This site on a DUF2314 domain-containing protein from Bacillales poses a problem of mixed chemistry: acidic, basic and aromatic side chains share a surface of strands and loops, and an antibody Fv must complement them together. Every structure and binding outcome here is computed by prediction, not measured.

Target: MYKLMNAVVQNKLHPNTFEIPTKSDIAKIKIDTYVKLCFEEVGKQSERMWVLVTFADGENFNGVLHNQPVGLRSVKHGDVVKFKHYNILSAPY

Starting Fv: VH: EVQLQQSGPELEKPGASVKISCKASGYTFTSYFMNWVKQSNGKSLEWIGNISPRSDGTSYNQKFKGRATLTVDKSSSTAYMQLKSLTSEDSAVYYCARRNFKFMEIAYWGQGTTLTVSS VL: DIQMTQSPASLSASVGETVTITCRASKNIDNDLAWYQQKQGKSPQLLVYNINRLVEGVPSRFSGSGSGTQFSLKINSLQPEDFGSYYCQHDDGRRLTFGGGTKLEIK

Predicted structure:
């Protein structure tokens, strides 16, 4: 089973080297936005992958994984991913 | 297997409009954005914008906003790029392009459509 | 807006030489950096993604490196088929931004 990194926690631990989106950036996220999440499995390297957003209300999100994982086994291209605003590493504009 | 087949060369006068097509095959058309890229003078590459075939949602490079219009026809798996108010600076090769999911980088390109705008 | 500044704009080299093309981003772009090769009359072809990962079938004489804002494409022992244009590119999941390109010509 995979987990999603809490990007806000990582930013607090590593403020000079781990950047996250601003609240304003998060608020602009809507359907058909790509966001980057970090997928983690016990005993495997984490993978930062792109998810196409299919539902967004500013706090809660659903999307579809648009990468094929290299090493992770519990998630694949096309899987539905549920996530929170604090899981988002990048929300490009 | 993924193929992007673009419409043929266009010759236009200044002030006219043009609509270039890109017919997609070999994948689920509604699952990926279609991007459009301009290549000027055989060198300079510029992103024009993209469109979601699922929602018709578009994003544009500010340089082309208001002049470029991106549309899709889901029933024919075809994307379109329309340019209005053409000038000689619009003479270029135009590409449609799609990301490959393994790399999450543009890896499928149409063959290009040459647009010539001259008096 | 992000800018990608690529250098040199043109480069002459002989078969067997080693060349390096550089690309600078106006801000940190993480590992979202790709390199494309374009031969005359053809569409661009992806060579390298995520800074240093080669697309399958790309010869190992190509290598990418860099981090943050400074990136390089190195071609060891140039072959005749390596001449053409090269572009760095940043894809932030929405917008594509290209470097100005480097034309690599035979000396």
């Amino acid at each position: 089973m995979y987990k999603l990194m809490n990007a806000v926690v990582q930013n607090k631990l590593h403020p000079n080297t781990f950047e996250i989106p601003t609240k304003s950036d998060i608020a602009k996220i809507k359907i058909d936005t790509y966001v980057k999440l970090c997928f983690e499995e016990v005993g495997k390297q984490s993978e930062r992958m792109w998810v196409l957003v299919t539902f967004a209300d500013g706090e809660n999100f659903n999307g579809v994984l648009h990468n094929q994982p290299v090493g992770l086994r519990s998630v694949k291209h096309g899987d539905v991913v549920k996530f929170k605003h604090y899981n988002i590493l990048s929300a490009p504009y | 297997e993924v193929q992007l087949q673009q419409s043929g060369p266009e010759l236009e006068k200044p002030g006219a409009s043009v609509k270039i097509s890109c017919k997609a095959s070999g994948y689920t058309f509604t699952s990926y954005f279609m991007n459009w890229v301009k290549q000027s003078n055989g060198k300079s590459l510029e992103w024009i914008g993209n469109i979601s075939p699922r929602s018709d949602g578009t994003s544009y490079n500010q340089k082309f906003k208001g002049r470029a219009t991106l549309t899709v026809d889901k029933s024919s798996s075809t994307a379109y790029m329309q340019l209005k108010s053409l000038t000689s600076e619009d003479s270029a090769v135009y590409y449609c392009a799609r990301r490959n999911f393994k790399f999450m980088e543009i890896a499928y390109w149409g063959q290009g459509t040459t647009l010539t705008v001259s008096s | 807006d992000i800018q990608m500044t690529q250098s040199p704009a043109s480069l002459s080299a002989s078969v067997g030489e080693t060349v390096t093309i550089t690309c600078r981003a106006s801000k940190n772009i993480d590992n979202d950096l790709a390199w494309y090769q374009q031969k005359q009359g053809k569409s661009p072809q992806l060579l390298v993604y995520n800074i240093n990962r080669l697309v399958e079938g790309v010869p190992s004489r190509f290598s990418g490196s860099g981090s943050g804002t400074q990136f390089s494409l190195k071609i060891n022992s140039l072959q005749p088929e390596d001449f053409g244009s090269y572009y760095c590119q940043h894809d932030d999941g929405r917008r594509l931004t290209f470097g100005g390109g480097t034309k690599l010509e035979i000396k």

Numbering is sequential along each chain. H: and L: mark the binder's heavy and light chains, and unprefixed residues are the target's. Each trial edits the working design, the best so far.

## Trial 1: two arginines

The edits are H:p.Arg99Lys + L:p.Arg94Lys. H:Arg99 grazes Tyr34, and L:Arg94 rests against Tyr93. Against the working design, the variant loses heavily on predicted affinity. No reliable pose emerges. Lysine keeps the charge, so the flat guanidinium may matter at either position.

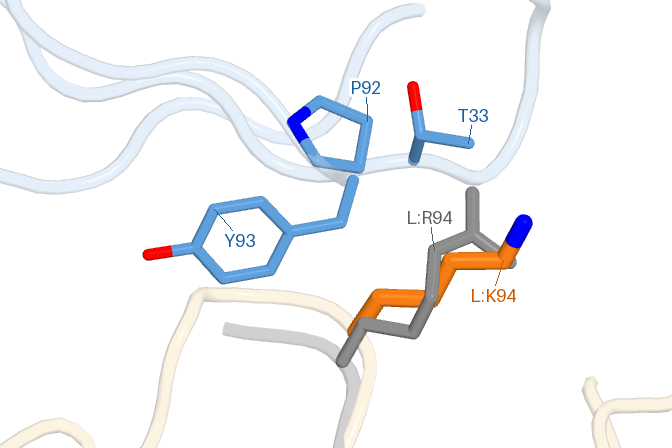
L:p.Arg94Lys near Thr33, Pro92 and Tyr93, with the old side chain gray, the new one orange and the target blue. Each close-up shows one of several predicted models, with close polar atoms joined by dashes; the description keeps to bonds found in a majority of the models.

## Trial 2: a ring and an acid

In H:p.Phe101Ile + L:p.Asp30Glu, the phenylalanine lies against Gln68 and His77, and the aspartate forms salt bridges with Lys36 and Arg48. The modeled complex is destabilized. Its pose is uncertain, and the two edits cannot be separated.

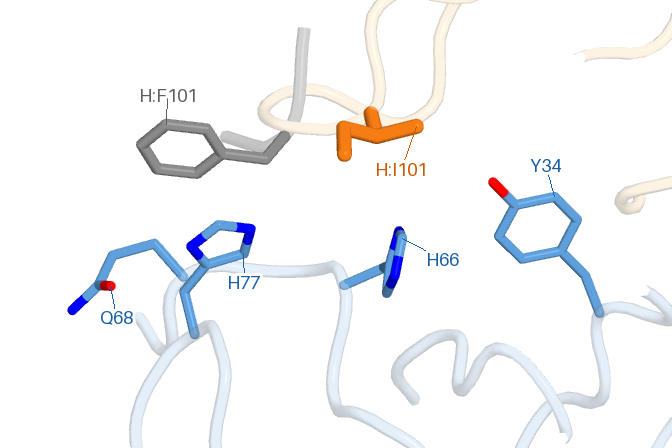
H:p.Phe101Ile with Tyr34, His66, Gln68 and His77.

## Trial 3: CDR-L1

L:p.Asp30Tyr alone replaces that partner of Lys36 and Arg48. The binder is expected to lose affinity. No dependable pose results, probably because a neutral ring cannot replace the salt bridges.

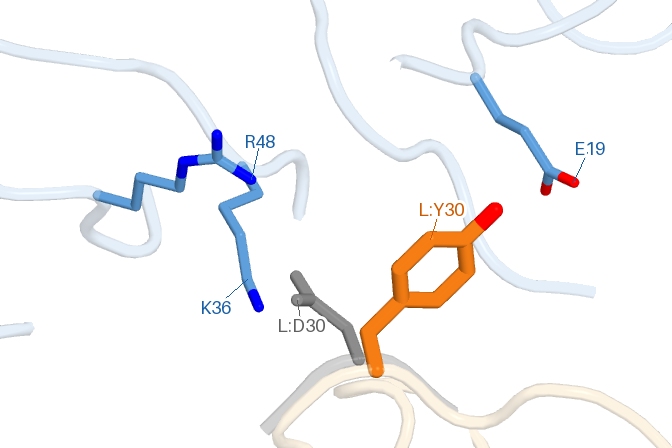
L:p.Asp30Tyr overlaid on the earlier pose, with Glu19, Lys36 and Arg48.

## Trial 4: CDR-H2 and CDR-L3

H:p.Ser55Asn + L:p.Asp92Arg changes a serine hydrogen-bonded to Asp32 and an aspartate lying against Pro92. Predicted affinity falls sharply. The binder cannot be placed with confidence; either crowding at Asp32 or the charge reversal could be responsible.

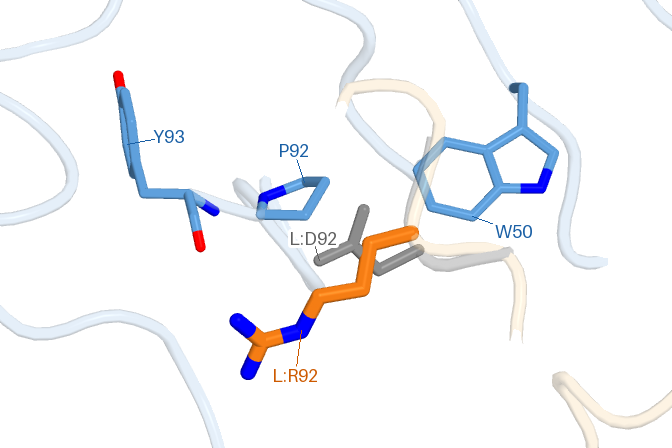
L:p.Asp92Arg overlaid on the earlier pose, with Trp50, Pro92 and Tyr93.

## Trial 5: two aspartates

L:p.Asp32Gln + L:p.Asp92Thr neutralizes the acids that pair with Lys36 and touch Pro92, respectively. The variant loses on predicted affinity. Its placement is unresolved, with the forfeited salt bridge a plausible cause.

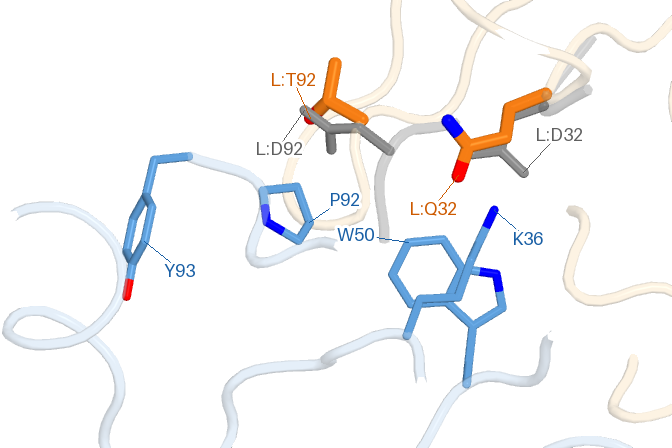
L:p.Asp32Gln + L:p.Asp92Thr overlaid on the earlier pose, with Lys36, Trp50, Pro92 and Tyr93.

## Trial 6: a CDR-L3 glycine

L:p.Gly93Phe adds a ring where glycine skims Tyr34, Trp50 and Pro92. The modeled complex is destabilized. No firm pose appears, suggesting limited room or a backbone that needs glycine.

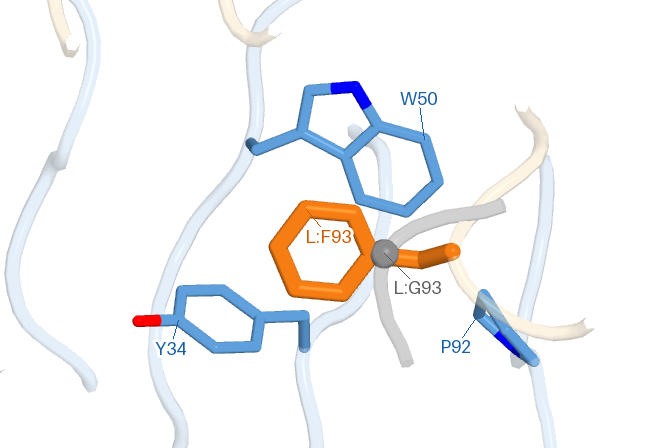
L:p.Gly93Phe with Tyr34, Trp50 and Pro92.

## Trial 7: one hydroxyl

H:p.Phe33Tyr extends the CDR-H1 ring that sits against Asp32 and Tyr34. The binder shows a large predicted loss in affinity. The pose becomes unreliable, perhaps because this snug contact cannot accommodate a hydroxyl.

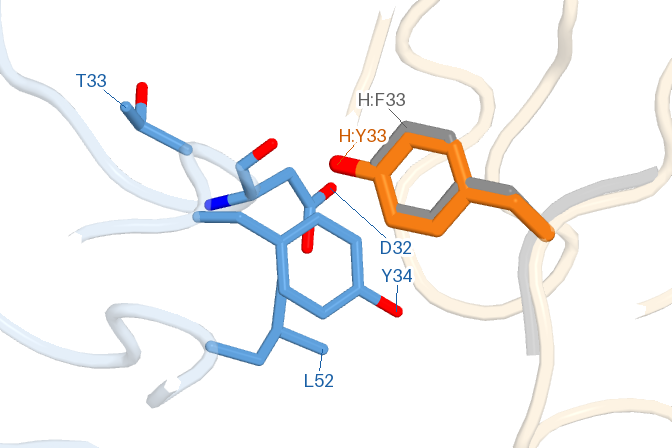
H:p.Phe33Tyr overlaid on the earlier pose, with Asp32, Thr33, Tyr34 and Leu52.

## Trial 8: a CDR-H3 lysine

H:p.Lys102Ser shortens a residue that only brushes Asn67 and Gln68. Predicted affinity increases, making this the working design.

H:Ser102 touches His77 and forms a backbone-to-backbone hydrogen bond with Gln68. The main chains of H:Asn100 and H:Phe103 now bond to His66, and that of H:Phe101 to His77, while H:Ser52 loses its packing against Asp32. The gain likely reflects how the whole loop settles.

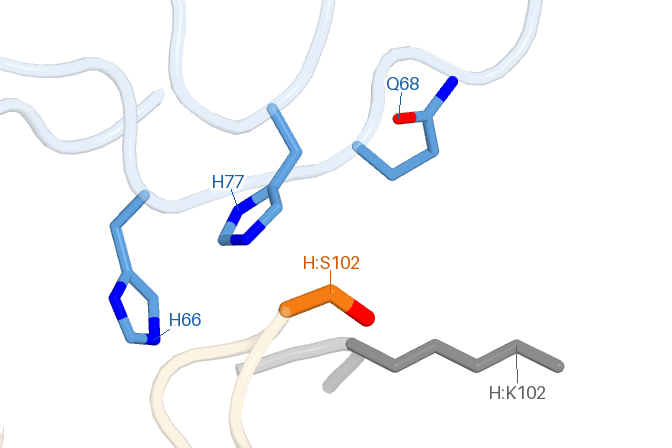
H:p.Lys102Ser with His66, Gln68 and His77, the old binder overlaid on the new pose.

## Trial 9: CDR-H2 and CDR-L1

H:p.Gly57Arg + L:p.Ile29Val changes two residues without steady target contacts. The variant wins on predicted affinity and becomes the working design. H:Arg57 hydrogen-bonds to Thr33 and the Asp32 backbone, while L:Val29 still makes no steady contact. The arginine's reach is the likelier explanation, though neither edit is isolated.

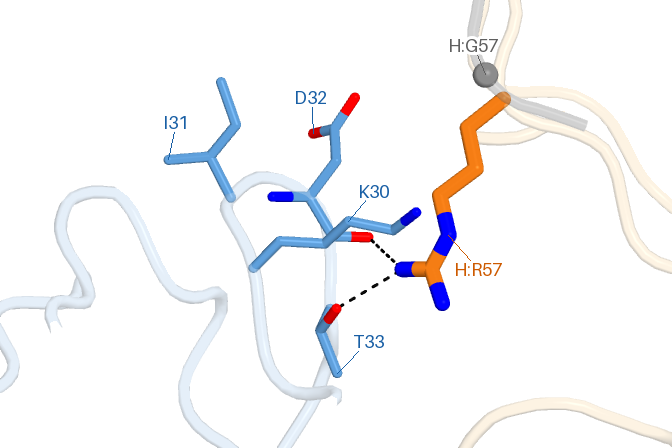
H:p.Gly57Arg with Lys30, Ile31, Asp32 and Thr33.

## Trial 10: neighbors in CDR-H3

H:p.Ser102Lys + H:p.Phe103Asn replaces the serine contacting Gln68 and His77 and the phenylalanine whose backbone bonds to His66. The modeled complex is strongly destabilized. H:Lys102 keeps the Gln68 bond but leaves His77, H:Asn103 merely grazes Asn67, and the backbone bonds to His66 disappear. The loop seems to have shifted.

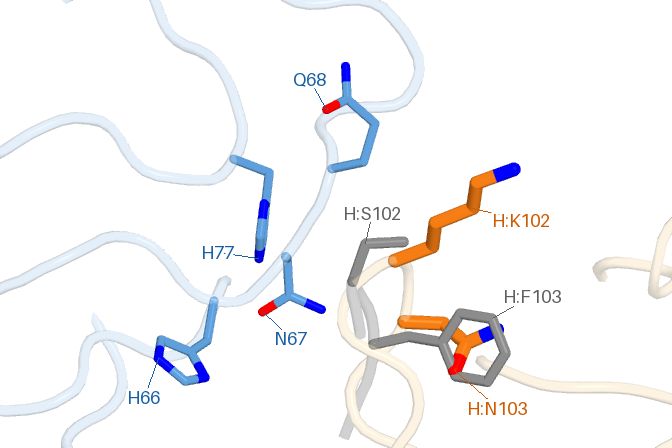
H:p.Ser102Lys + H:p.Phe103Asn with His66, Asn67, Gln68 and His77.

## Trial 11: acid to hydrocarbon

L:p.Asp32Leu replaces an aspartate that pairs with Lys36 and now also contacts and hydrogen-bonds to Trp50. The binder is expected to lose much affinity. No convincing pose remains, presumably because leucine can satisfy neither the charge nor the indole NH.

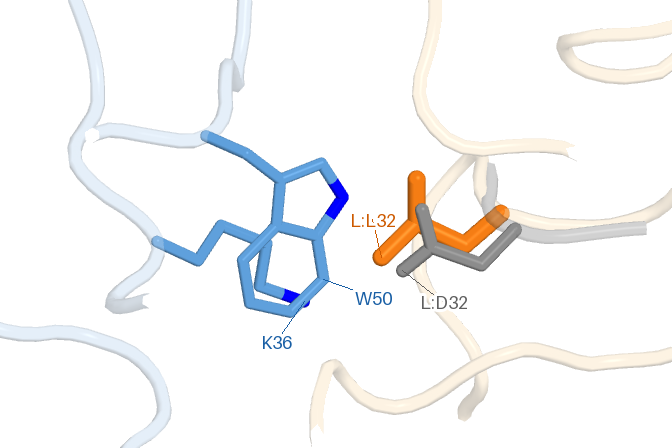
L:p.Asp32Leu with Lys36 and Trp50.

## Trial 12: two glancing contacts

In H:p.Tyr32Leu + L:p.Asp92Val, the tyrosine now only brushes His66, and the aspartate skims Trp50. Predicted affinity drops steeply. The pose is undetermined, and such faint contacts do not explain the loss.

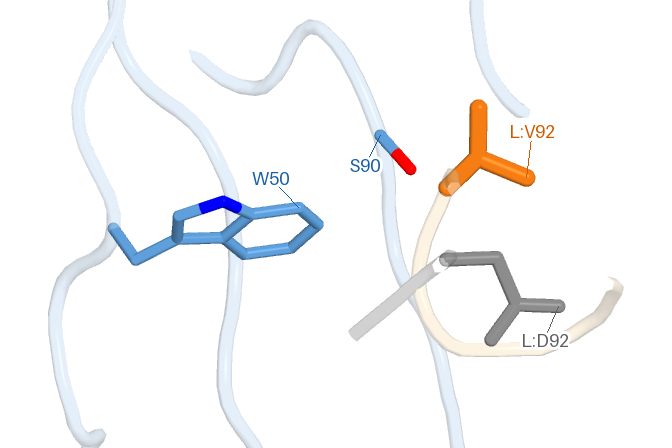
L:p.Asp92Val with Trp50 and Ser90.

## Trial 13: exchanging neutral for charged

H:p.Ser102Lys + L:p.Asn31Asp alters the serine at Gln68 and His77 and an asparagine hydrogen-bonded to Lys36 and the Arg48 backbone. The variant roughly ties on predicted affinity and is not retained.

H:Lys102 keeps the Gln68 bond and lies against Gln68 and His77. L:Asp31 trades its hydrogen bonds for a salt bridge to Lys36. The edits may offset each other, but lysine evidently can fit, casting suspicion on H:p.Phe103Asn in trial 10.

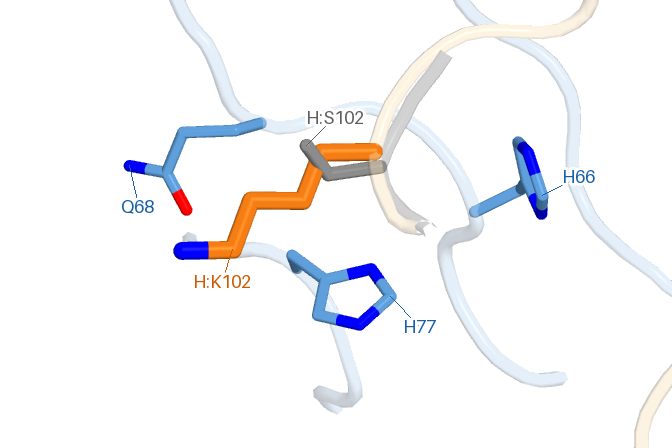
H:p.Ser102Lys with His66, Gln68 and His77.

## Trial 14: longer side chains

H:p.Ser52Lys + L:p.Asp32Tyr replaces a hydrogen-bond partner of Asp32 and the acid engaging Lys36 and Trp50. The modeled complex is greatly destabilized.

H:Lys52 forms a salt bridge with Asp32, and L:Tyr32 meets Trp50 and bonds to Asn67 and the Arg48 backbone. But its Lys36 salt bridge is gone, as are the CDR-H3 bonds to His66 and the H:Arg57 bond to Asp32. The added bulk probably displaces better contacts.

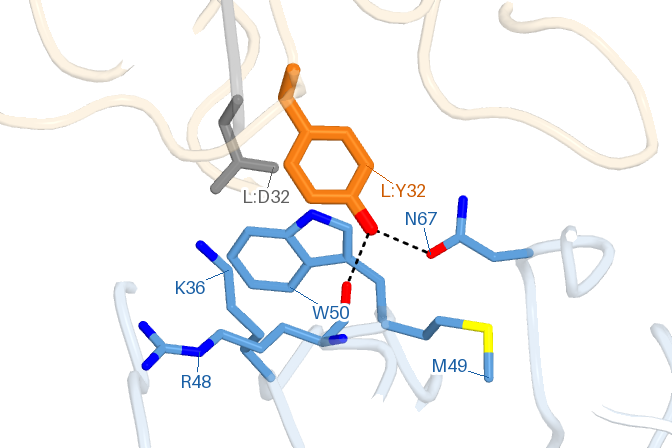
L:p.Asp32Tyr with Lys36, Arg48, Trp50 and Asn67.

## Trial 15: moving a ring

In H:p.Phe101Ile + L:p.Arg53Tyr, the phenylalanine now just touches His66 and His77, and the CDR-L2 arginine rests on Val70. The binder shows a predicted loss in affinity. H:Ile101 bonds to His77 through its backbone and L:Tyr53 keeps Val70, but H:Ser102 leaves His77. These small changes offer no clear explanation.

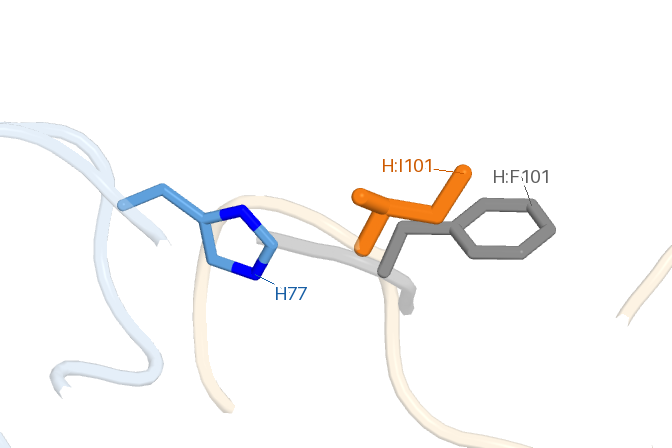
H:p.Phe101Ile with His77.

## Trial 16: an arginine and a glycine

H:p.Arg57Lys + L:p.Gly93Met changes the arginine bonded to Asp32 and Thr33 and the glycine skimming Tyr34 and Trp50. Predicted affinity decreases greatly.

H:Lys57 only grazes Thr33 and Tyr93. L:Met93 presses against Tyr34 and Trp50, while CDR-H3 loses its His66 bonds and the H:Ser102 contact with His77. The methionine may wedge the surfaces apart, consistent with trial 6, although the lost arginine bonds could also contribute.

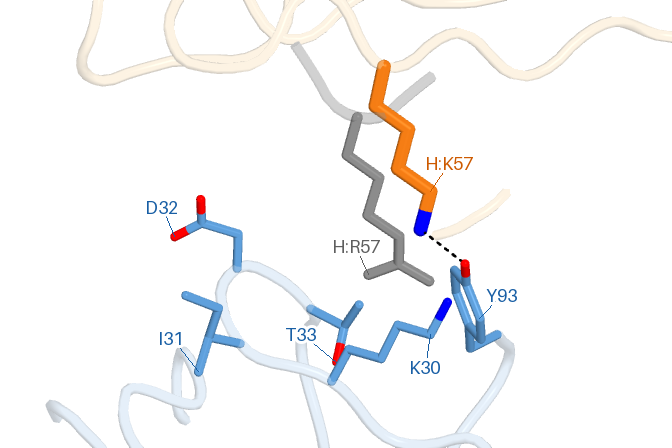
H:p.Arg57Lys with Asp32, Thr33 and Tyr93.

## Trial 17: polar groups in CDR-H3

H:p.Phe101Glu + H:p.Ala107Ser replaces the ring brushing His66 and His77 and an alanine without steady target contact. The variant wins on predicted affinity and becomes the working design.

H:Glu101 bonds to His77 through its backbone, H:Ser107 makes no steady contact, and H:Ser102 leaves His77. Trial 15 shows the same pattern around His77 with the opposite outcome, so contacts do not explain the gain.

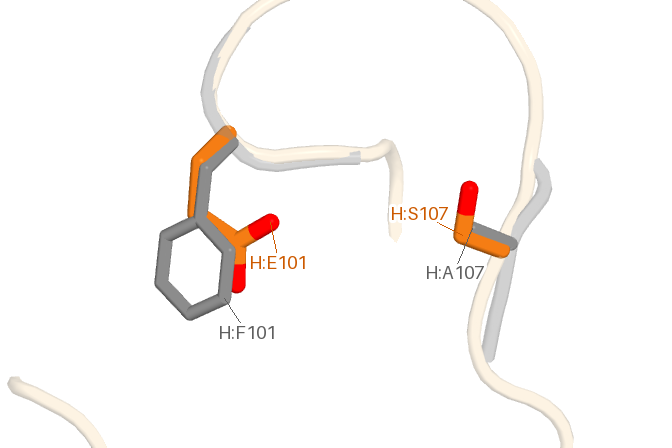
H:p.Phe101Glu + H:p.Ala107Ser, with no target residue close enough to draw.

## What the target wants

The best design carries H:p.Gly57Arg + H:p.Phe101Glu + H:p.Lys102Ser + H:p.Ala107Ser + L:p.Ile29Val. It is predicted to bind far better than the start, with a confidently modeled interface.

Final Fv: VH: EVQLQQSGPELEKPGASVKISCKASGYTFTSYFMNWVKQSNGKSLEWIGNISPRSDRTSYNQKFKGRATLTVDKSSSTAYMQLKSLTSEDSAVYYCARRNESFMEISYWGQGTTLTVSS VL: DIQMTQSPASLSASVGETVTITCRASKNVDNDLAWYQQKQGKSPQLLVYNINRLVEGVPSRFSGSGSGTQFSLKINSLQPEDFGSYYCQHDDGRRLTFGGGTKLEIK

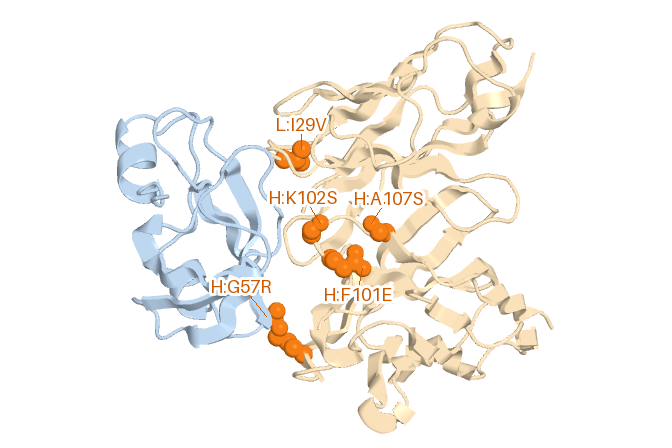
The final complex, with the target pale blue, the binder pale orange and the changed side chains as orange spheres.

The predictions favor aspartates at L:30 and L:32, facing Lys36 and Arg48, with L:Asp32 also bonding to Trp50. Around the target's Asp32 they favor small hydroxyls at H:52 and H:55 and arginine at H:54, with H:Arg57 alongside, resting on Thr33 in the final model.

H:Phe33 and H:Met104 supply nonpolar packing against Tyr34, the methionine also reaching Trp50, while L:Arg94 covers Pro92 and Tyr93. CDR-H3 grips His66, Gln68 and His77 through its backbone, best with glutamate, serine and phenylalanine at H:101 to H:103.

The predictions disfavor neutralizing the CDR-L1 acids, adding a hydroxyl at H:33 or enlarging L:Gly93. On weaker evidence from paired edits, they also disfavor replacing L:Asp92 or exchanging interface arginines for lysines. Above all, they discourage new side-chain contacts that cost CDR-H3 its backbone bonds to His66.